Scientist: The target is a cupin domain protein of the (S)-ureidoglycine aminohydrolase type, from Gammaproteobacteria, possibly one domain of it: MNQKLTVFRELDIQPVRDLPFFEEVLEGTPHTLTSKYYHDEQQGRISGEWEASVGAWRIDYKVWEFCHVLGGRCVIELEGCAPVTLAAGDTFIIEPGAKGKWTVLEDMKKNFVILLPAS

The starting binder is this nanobody: QVQLVQSGGGLVQAGGSLRLSCAASVRNFLSYEVGWYRQAPGKQRELVADIDLDGDKSYADSGKGRFTISRDNAKNTVYLQMNRLKPEDTAVYYCHAFDFHPHMSAAWGQGTQVTVSS

In silico complex, binder last:
């Protein structure tokens, strides 16, 4: 039977620590953990939870991402734009082509949806 | 910025084998989820094989039992071994690499033609 509903709390997965972090880190020693609960490889859709500790790093998005901040606080500063502070309860989208800096001010956690572009 | 360079491919008779390579210009390829896709003329691009963050491998039914994905982390290279090739395997093959947070980096290789003659 095809499963049409996926409930994340029913899945038993282990978070994956992101590597390599060293070359893009701008401040501190941030660590990340990613829990990929959903992946439709055919359609390029990914969803799960993500955590990061205090620090800052360069971003250069090649994907579409929706984020819902569950806790903590960050600042996203895209090139040529004013910085934006985001905290628990906030939702936002980052488009492919976004370049800038992600600063975590307080250990943060978010839900996410990623859409991988078609070639 | 990740850049992917593909090699391998070409013309082969049915029943033959080819090994595709996808080399990445990064310091550490371990965190990347890498997939091989193919696209025949007039058709949608379809997944062929994937190796995820945990090293788990998955294969589309079209190549199951004939295709093997593997990764050489020392060379930052992913391979697709294709055995017992059929004319319906004829397509342009693309590798795709995705590195999750914090980088959110993704790239496609340039594509390589695989042609299987009957």
């Amino acid at each position: 039977m095809n499963q049409k509903l996926t409930v994340f709390r029913e899945l038993d997965i282990q978070p994956v620590r992101d590597l390599p972090f060293f070359e893009e880190v701008l401040e501190g020693t941030p660590h990340t953990l990613t829990s990929k609960y959903y992946h439709d490889e055919q359609q390029g859709r990914i969803s799960g939870e993500w955590e990061a500790s205090v620090g800052a790093w360069r971003i250069d998005y090649k994907v579409w991402e929706f984020c819902h901040v569950l806790g903590g606080r960050c600042v996203i500063e895209l090139e040529g734009c004013a910085p934006v502070t985001l905290a628990a309860g906030d939702t936002f989208i980052i488009e492919p082509g976004a370049k800038g800096k992600w600063t975590v001010l307080e250990d943060m956690k978010k839900n996410f949806v990623i859409l991988l572009p078609a070639s | 910025q990740v850049q992917l360079v593909q090699s391998g491919g070409g013309l082969v008779q049915a029943g033959g084998s080819l090994r595709l390579s996808c080399a990445a210009s990064v310091r550490n390829f371990l965190s990347y989820e890498v997939g091989w896709y193919r696209q025949a003329p007039g058709k949608q691009r379809e997944l062929v094989a994937d190796i995820d963050l945990d090293g788990d491998k998955s294969y589309a039914d079209s190549g199951k039992g004939r295709f093997t994905i593997s990764r050489d982390n020392a060379k930052n290279t992913v391979y697709l071994q294709m055995n017992r090739l059929k004319p319906e395997d004829t397509a342009v093959y693309y590798c795709h690499a995705f590195d999750f947070h914090p980088h959110m980096s993704a790239a496609w290789g340039q594509g390589t033609q695989v042609t299987v003659s009957s």

Where is the site?

Colleague: It spans target strands and loops, mixing acidic residues such as Asp18 and Glu23 with hydrophobic ones such as Ile46, Trp50 and Ile114. The starting nanobody has no reliable placement. All structures and binding effects here are computed, not measured. Numbering is sequential along each chain, with no antibody scheme.

Scientist: Mutations refer to the binder. What does histidine 101 to asparagine do, in CDR3?

Colleague: It is predicted to be tolerated, ranking about the same. Asn101 only grazes the target's Leu19, Pro20, Phe21 and Thr32, and the starting design stays.

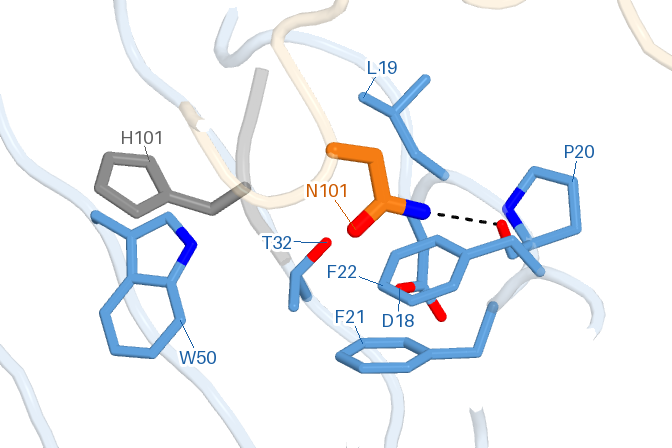
Histidine 101 to asparagine near target Leu19, Pro20 and Phe21, with the old side chain gray, the new one orange and target residues blue. Only one of the repeated predictions is pictured each time, with dashes for its possible hydrogen bonds; a bond that most other predictions lack is treated as absent in the text.

Scientist: And methionine 104 to aspartate, in the same loop?

Colleague: That ranks worse. A hydrophobic side chain becomes a charged one, but neither version has a dependable pose to explain the result.

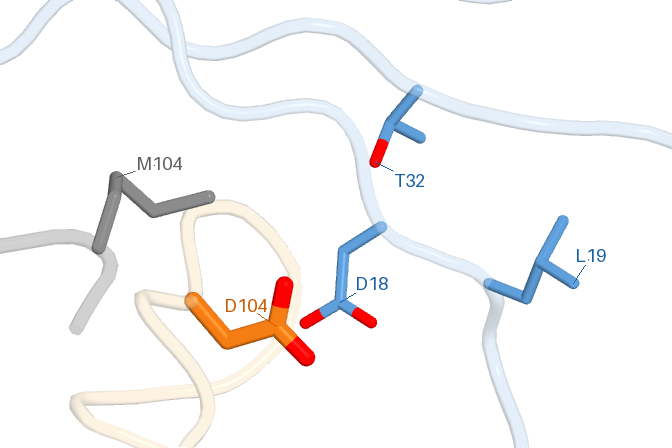
Methionine 104 to aspartate, old binder overlaid on the new pose, with target Asp18, Leu19 and Thr32.

Scientist: What about asparagine 28 to arginine and serine 31 to tyrosine in CDR1, with histidine 101 to serine?

Colleague: The trio is expected to hurt. Placement remains uncertain, and no single mutation can be blamed.

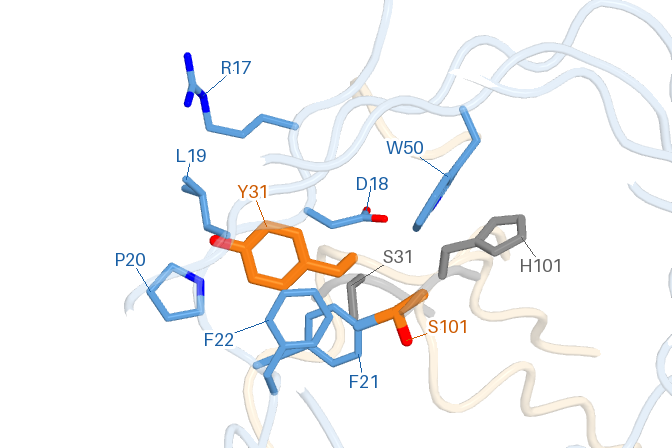
Histidine 101 to serine and serine 31 to tyrosine, with target Asp18, Phe21 and Trp50.

Scientist: Serine 58 to glycine in CDR2, with phenylalanine 98 to histidine and phenylalanine 100 to leucine in CDR3?

Colleague: This candidate is less likely to bind, by the model. It replaces two phenyl rings, though there are no trustworthy contacts to interpret.

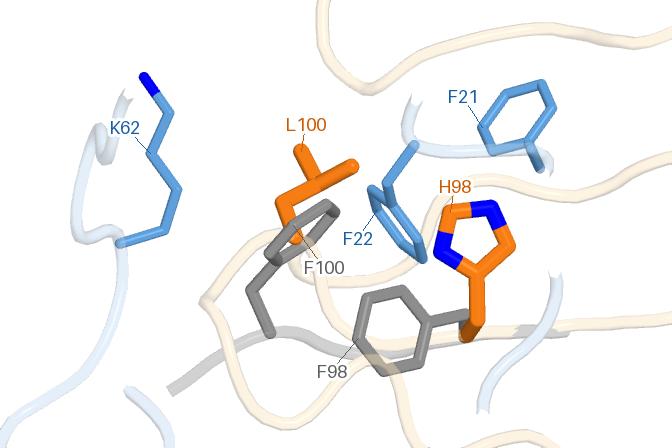
Phenylalanine 100 to leucine and phenylalanine 98 to histidine, old binder overlaid on the new pose, with target Phe21, Phe22 and Lys62.

Scientist: Serine 31 to phenylalanine alone?

Colleague: It ranks worse, and the added aromatic ring brings no settled pose.

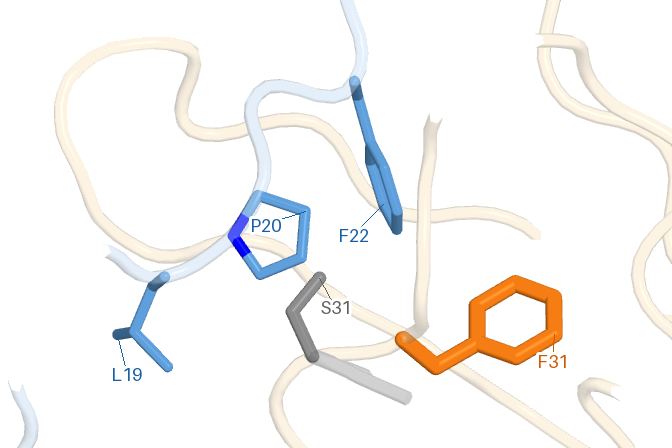
Serine 31 to phenylalanine, with target Leu19, Pro20 and Phe22.

Scientist: Suppose we combine serine 31 to asparagine, serine 58 to asparagine and phenylalanine 100 to glycine.

Colleague: That is predicted to be damaging. Again the placement is too uncertain to say why.

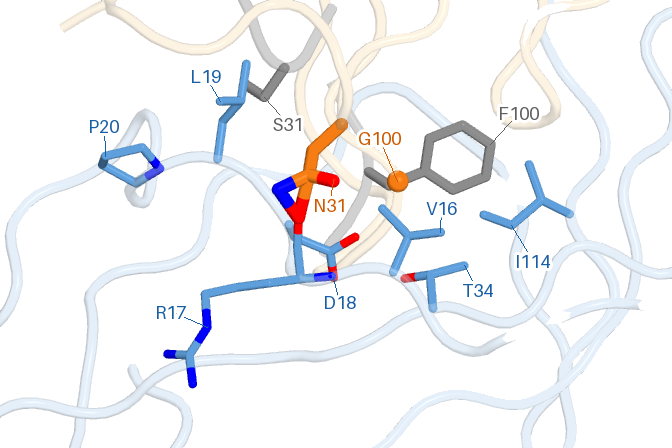
Phenylalanine 100 to glycine and serine 31 to asparagine, with target Asp18, Thr34 and Ile114.

Scientist: And serine 31 to leucine?

Colleague: It is expected to hurt, with the pose still unresolved. As with phenylalanine, hydrophobic bulk alone seems not to suit this position.

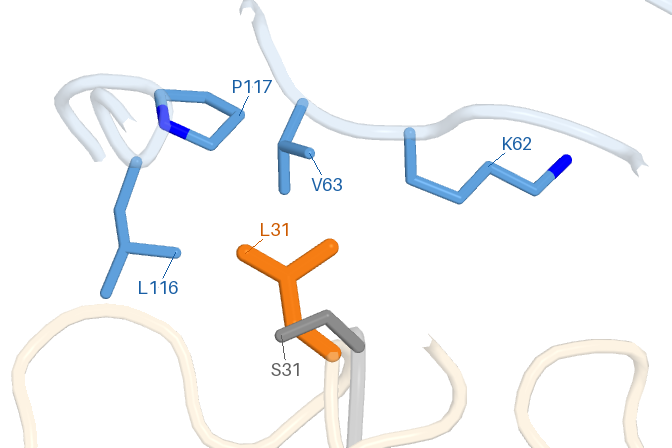
Serine 31 to leucine, old binder overlaid on the new pose, with target Lys62, Val63 and Leu116.

Scientist: How does proline 102 to leucine fare, in CDR3?

Colleague: It ranks worse. Removing proline frees the backbone, but no reliable pose shows whether that matters. The starting design is still the best design so far.

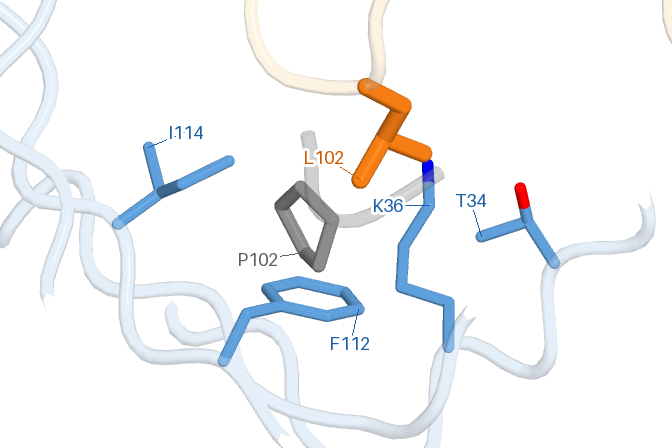
Proline 102 to leucine, old binder overlaid on the new pose, with target Thr34, Lys36 and Phe112.

Scientist: What about serine 31 to arginine, aspartate 54 to arginine in CDR2, and histidine 103 to serine in CDR3?

Colleague: This candidate is expected to be a stronger binder and becomes the best design so far. It now has a defined pose. The binder's Arg31 forms a salt bridge with target Asp18 and lies against Phe21. Its Arg54 hydrogen-bonds to the backbone of target Gln14 and rests on Val16, while its Ser103 just brushes target Asp60. Added positive charge plausibly suits this acidic area, though the three mutations share the credit.

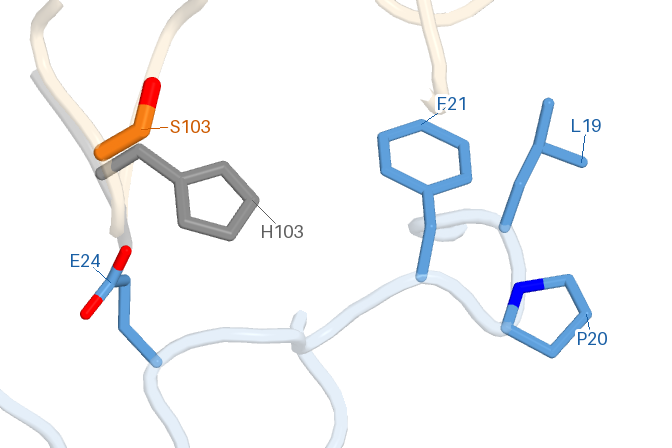
Histidine 103 to serine, with target Leu19, Pro20, Phe21 and Glu24.

Scientist: On that background, histidine 101 to glycine?

Colleague: It is predicted to be damaging, so His101 stays. Its ring rests against target Trp50, and with glycine the pose becomes uncertain again. That contact may help hold this version of the loop.

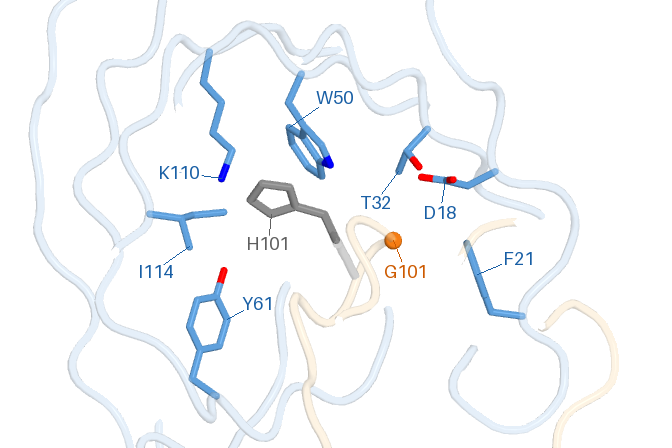
Histidine 101 to glycine, with target Trp50, Tyr61 and Lys110.

Scientist: Aspartate 99 to arginine, also in CDR3?

Colleague: That is expected to help, and it is carried forward. The binder's Asp99 has no consistent partner, whereas Arg99 pairs with target Asp18, hydrogen-bonds to the Leu19 backbone and leans on Phe21. Arginine offers a long nonpolar stem and a positive tip, which probably suits a carboxylate beside an aromatic ring. Elsewhere, binder Arg31 also bonds to that Leu19 backbone, while binder Glu33 loses a hydrogen bond to target His39 and an unfavorable approach to Glu41.

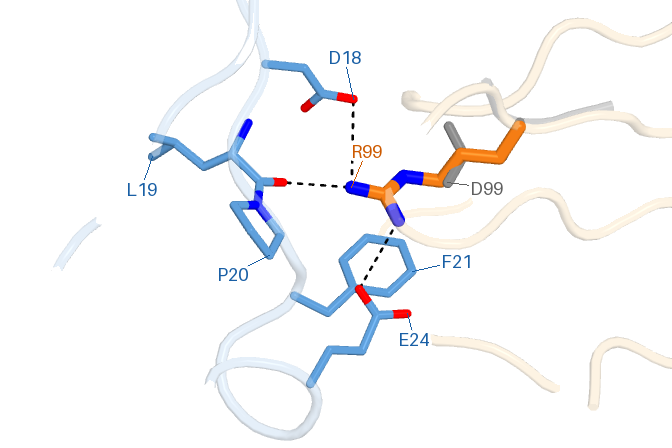
Aspartate 99 to arginine, with target Asp18, Leu19 and Phe21.

Scientist: Now phenylalanine 100 to isoleucine, histidine 101 to glycine and methionine 104 to aspartate together?

Colleague: The candidate ranks far better and becomes the best design so far. The binder's Ile100 keeps phenylalanine's contacts with target Thr34, Ile46 and Ile114, but drops Lys36 and Phe112. Its Gly101 makes a backbone hydrogen bond to target Trp50, replacing histidine's packing and its bonds to Tyr61, Glu65 and Lys110. Its Asp104 keeps methionine's contact with target Tyr61 and backbone bond to Lys62, but loses Val63 and Ile114 and sits near the like-charged Glu65.

These contacts alone don't explain so large a gain. Smaller side chains may let the loop seat better, and binder Pro102 does gain contact with target Asp18. Gly101 and Asp104 each rank worse alone in earlier backgrounds, so context appears to matter.

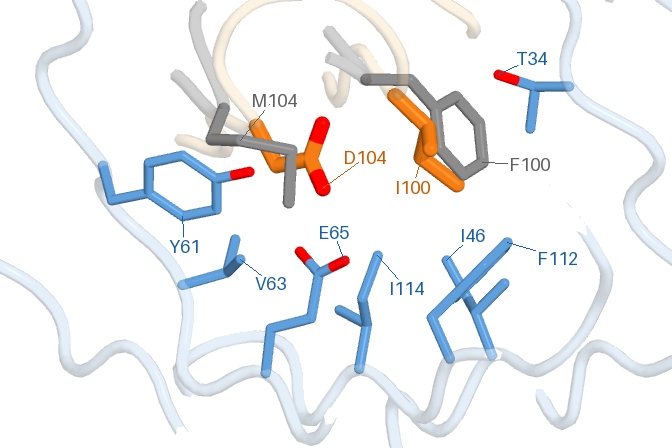
Methionine 104 to aspartate and phenylalanine 100 to isoleucine, with target Ile46, Tyr61, Glu65 and Ile114.

Scientist: What of aspartate 56 to glycine in CDR2, with serine 105 to aspartate and alanine 106 to phenylalanine in CDR3?

Colleague: They are expected to hurt. Binder position 56 has no lasting contact either way. The binder's Asp105 meets target Lys62 more lightly than serine does, while its Phe106 presses on target Lys62, Val63 and Pro117, which alanine only skims. Farther off, binder Arg27 loses its salt bridge to target Glu23, and binder Arg99 switches from Asp18 to Glu23.

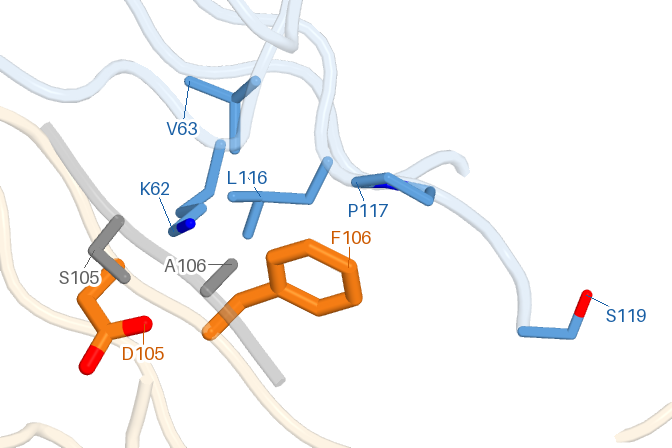
Alanine 106 to phenylalanine and serine 105 to aspartate, with target Lys62, Val63 and Pro117.

Scientist: And alanine 106 to phenylalanine by itself?

Colleague: It too ranks worse, so Ala106 stays. The ring makes the same contacts, but binder Arg99 loses its links to target Asp18 and the Leu19 backbone. Both Phe106 candidates lose that Asp18 bridge, suggesting that bulk here disturbs the fit elsewhere.

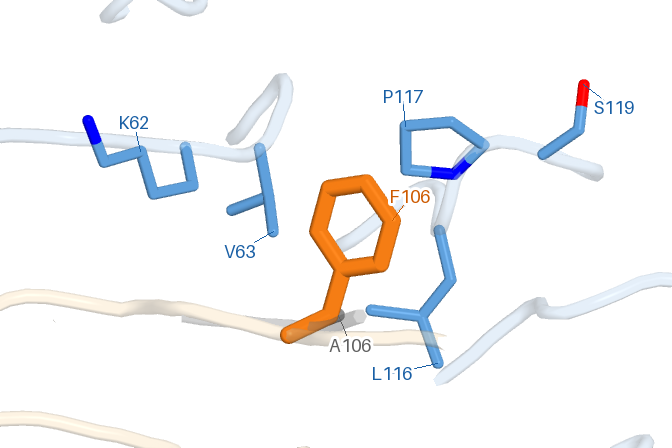
Alanine 106 to phenylalanine, with target Lys62, Val63 and Pro117.

Scientist: Arginine 54 to glycine, isoleucine 100 to valine and aspartate 104 to serine?

Colleague: This is expected to be a weaker binder. Its Gly54 gives up the bond to the target's Gln14 backbone, and its Val100 trades target Thr34 for Phe112. Its Ser104 turns the apparent repulsion with target Glu65 into a hydrogen bond, but leaves Tyr61. Binder Arg27 and Arg31 also lose their bridges to target Glu23 and Asp18, although Arg31 picks up Glu24. The losses may outweigh the gains.

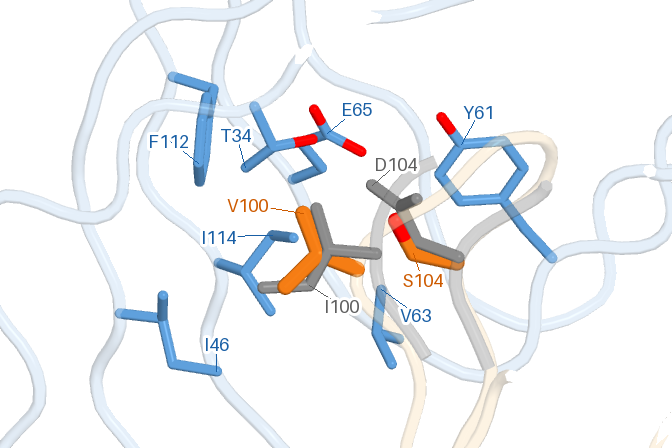
Aspartate 104 to serine and isoleucine 100 to valine, with target Ile46, Tyr61, Glu65 and Phe112.

Scientist: Consider asparagine 28 to tyrosine, glycine 101 to leucine and serine 103 to tyrosine.

Colleague: That candidate is much less likely to bind, by the model. Its Tyr28 sits more fully on target Phe21, but its Leu101 exchanges the bond to target Trp50 for contacts with Asp18 and Thr32. Its Tyr103 meets target Tyr61, abandoning serine's contact with Ile59 and bond to the Asp60 backbone. Binder Ile100 and Pro102 lose packing too, so the larger side chains probably unseat the loop.

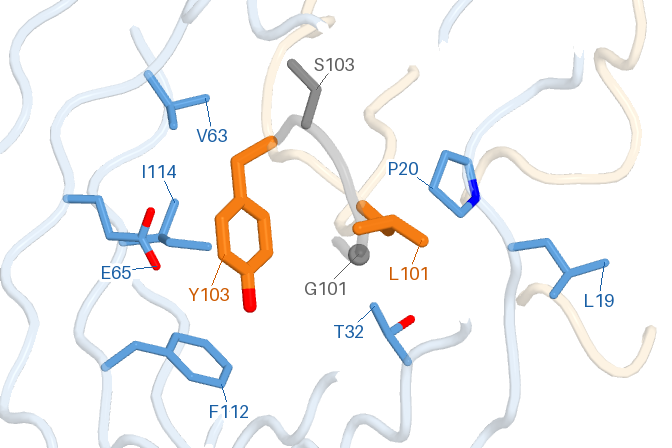
Serine 103 to tyrosine and glycine 101 to leucine, with target Leu19, Thr32 and Val63.

Scientist: Arginine 31 to phenylalanine, isoleucine 100 to proline and proline 102 to phenylalanine?

Colleague: The combination is predicted to be severely damaging, and no reliable pose remains. It removes the binder's Arg31 bridge to target Asp18 and its Ile100 packing. It also replaces binder Pro102, which nestles among target Asp18, Leu19, Pro20, Thr32 and Trp57 and bonds to Trp57 through its backbone. Moving the proline may reshape the loop, but the effects can't be separated.

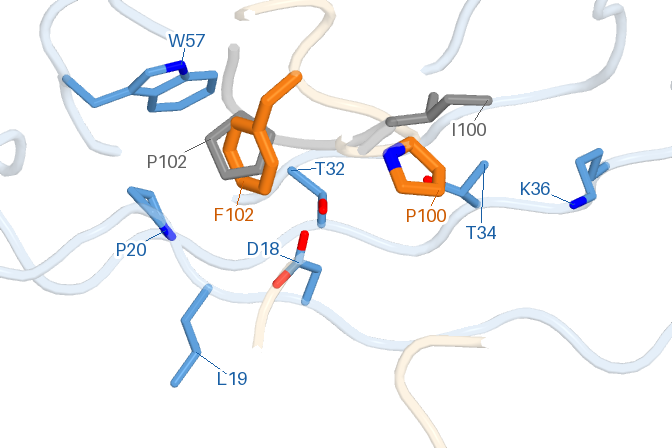
Proline 102 to phenylalanine and isoleucine 100 to proline, with target Leu19, Pro20, Thr34 and Trp57.

Scientist: What does leucine 53 to aspartate do, in CDR2?

Colleague: It ranks worse. The binder's Leu53 rests on target Val16, which aspartate hardly reaches, and a charge is likely a poor partner for that nonpolar side chain. Binder Arg99 also loses contact with target Phe21.

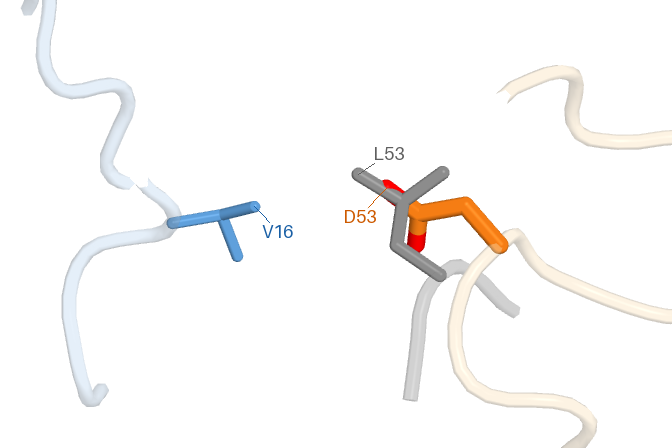
Leucine 53 to aspartate, with target Val16.

Scientist: And arginine 27 to asparagine in CDR1, with arginine 31 to methionine and isoleucine 100 to valine?

Colleague: This is expected to be a far weaker binder. The bridges to target Glu23 and Asp18 disappear, none of the three new residues holds a contact, and the pose shifts. Valine at 100 still packs in the earlier candidate, so losing the arginines may matter more, though nothing isolates that.

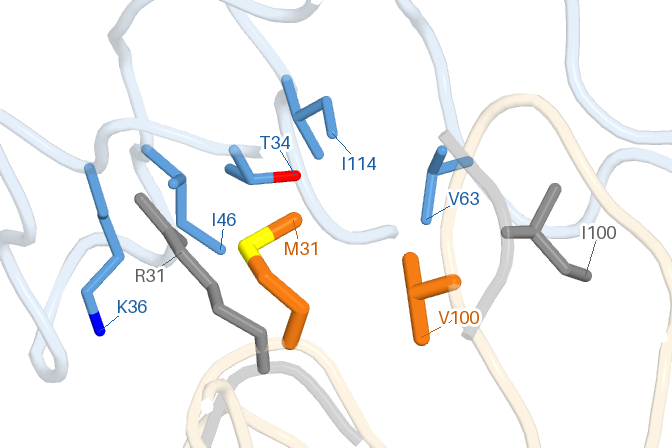
Isoleucine 100 to valine and arginine 31 to methionine, old binder overlaid on the new pose, with target Thr34, Ile46 and Ile114.

Scientist: Which design is best overall?

Colleague: The one carrying Arg31, Arg54, Arg99, Ile100, Gly101, Ser103 and Asp104. It ranks far better than the start and has a confidently predicted interface: QVQLVQSGGGLVQAGGSLRLSCAASVRNFLRYEVGWYRQAPGKQRELVADIDLRGDKSYADSGKGRFTISRDNAKNTVYLQMNRLKPEDTAVYYCHAFRIGPSDSAAWGQGTQVTVSS

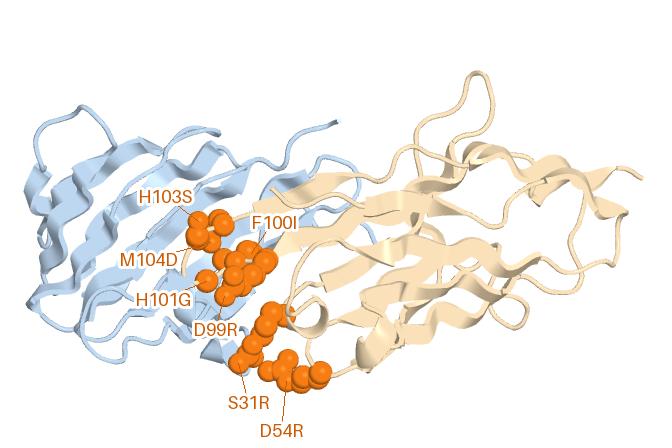
The final complex, with the target pale blue, the binder pale orange and side chains that differ from the start as orange spheres.

Scientist: So what does this target want from a binder?

Colleague: The predictions favor arginines at binder positions 27, 31 and 99, facing target Glu23 and Asp18, with Arg99 the best isolated gain. In CDR2, they favor hydrophobic Leu53 against target Val16, beside Arg54 reaching the Gln14 backbone.

CDR3 carries much of the modelled interface. Its Phe98 and Ile100 cover the patch around target Ile46, and the compact run of Gly101, Pro102, Ser103 and Asp104 hydrogen-bonds to target Trp50, Trp57 and the backbones of Asp60 and Lys62. That run is favored as a set, despite Asp104 lying near target Glu65. The binder's framework Arg45 and Trp108 add bonds to the target's tail around Ala118.

The predictions argue against removing the CDR1 arginines, putting an acid at binder position 53, replacing Pro102, or adding bulk at 106 or at 101 and 103 together. New local contacts tend not to pay when they cost the salt bridges or the seating of CDR3.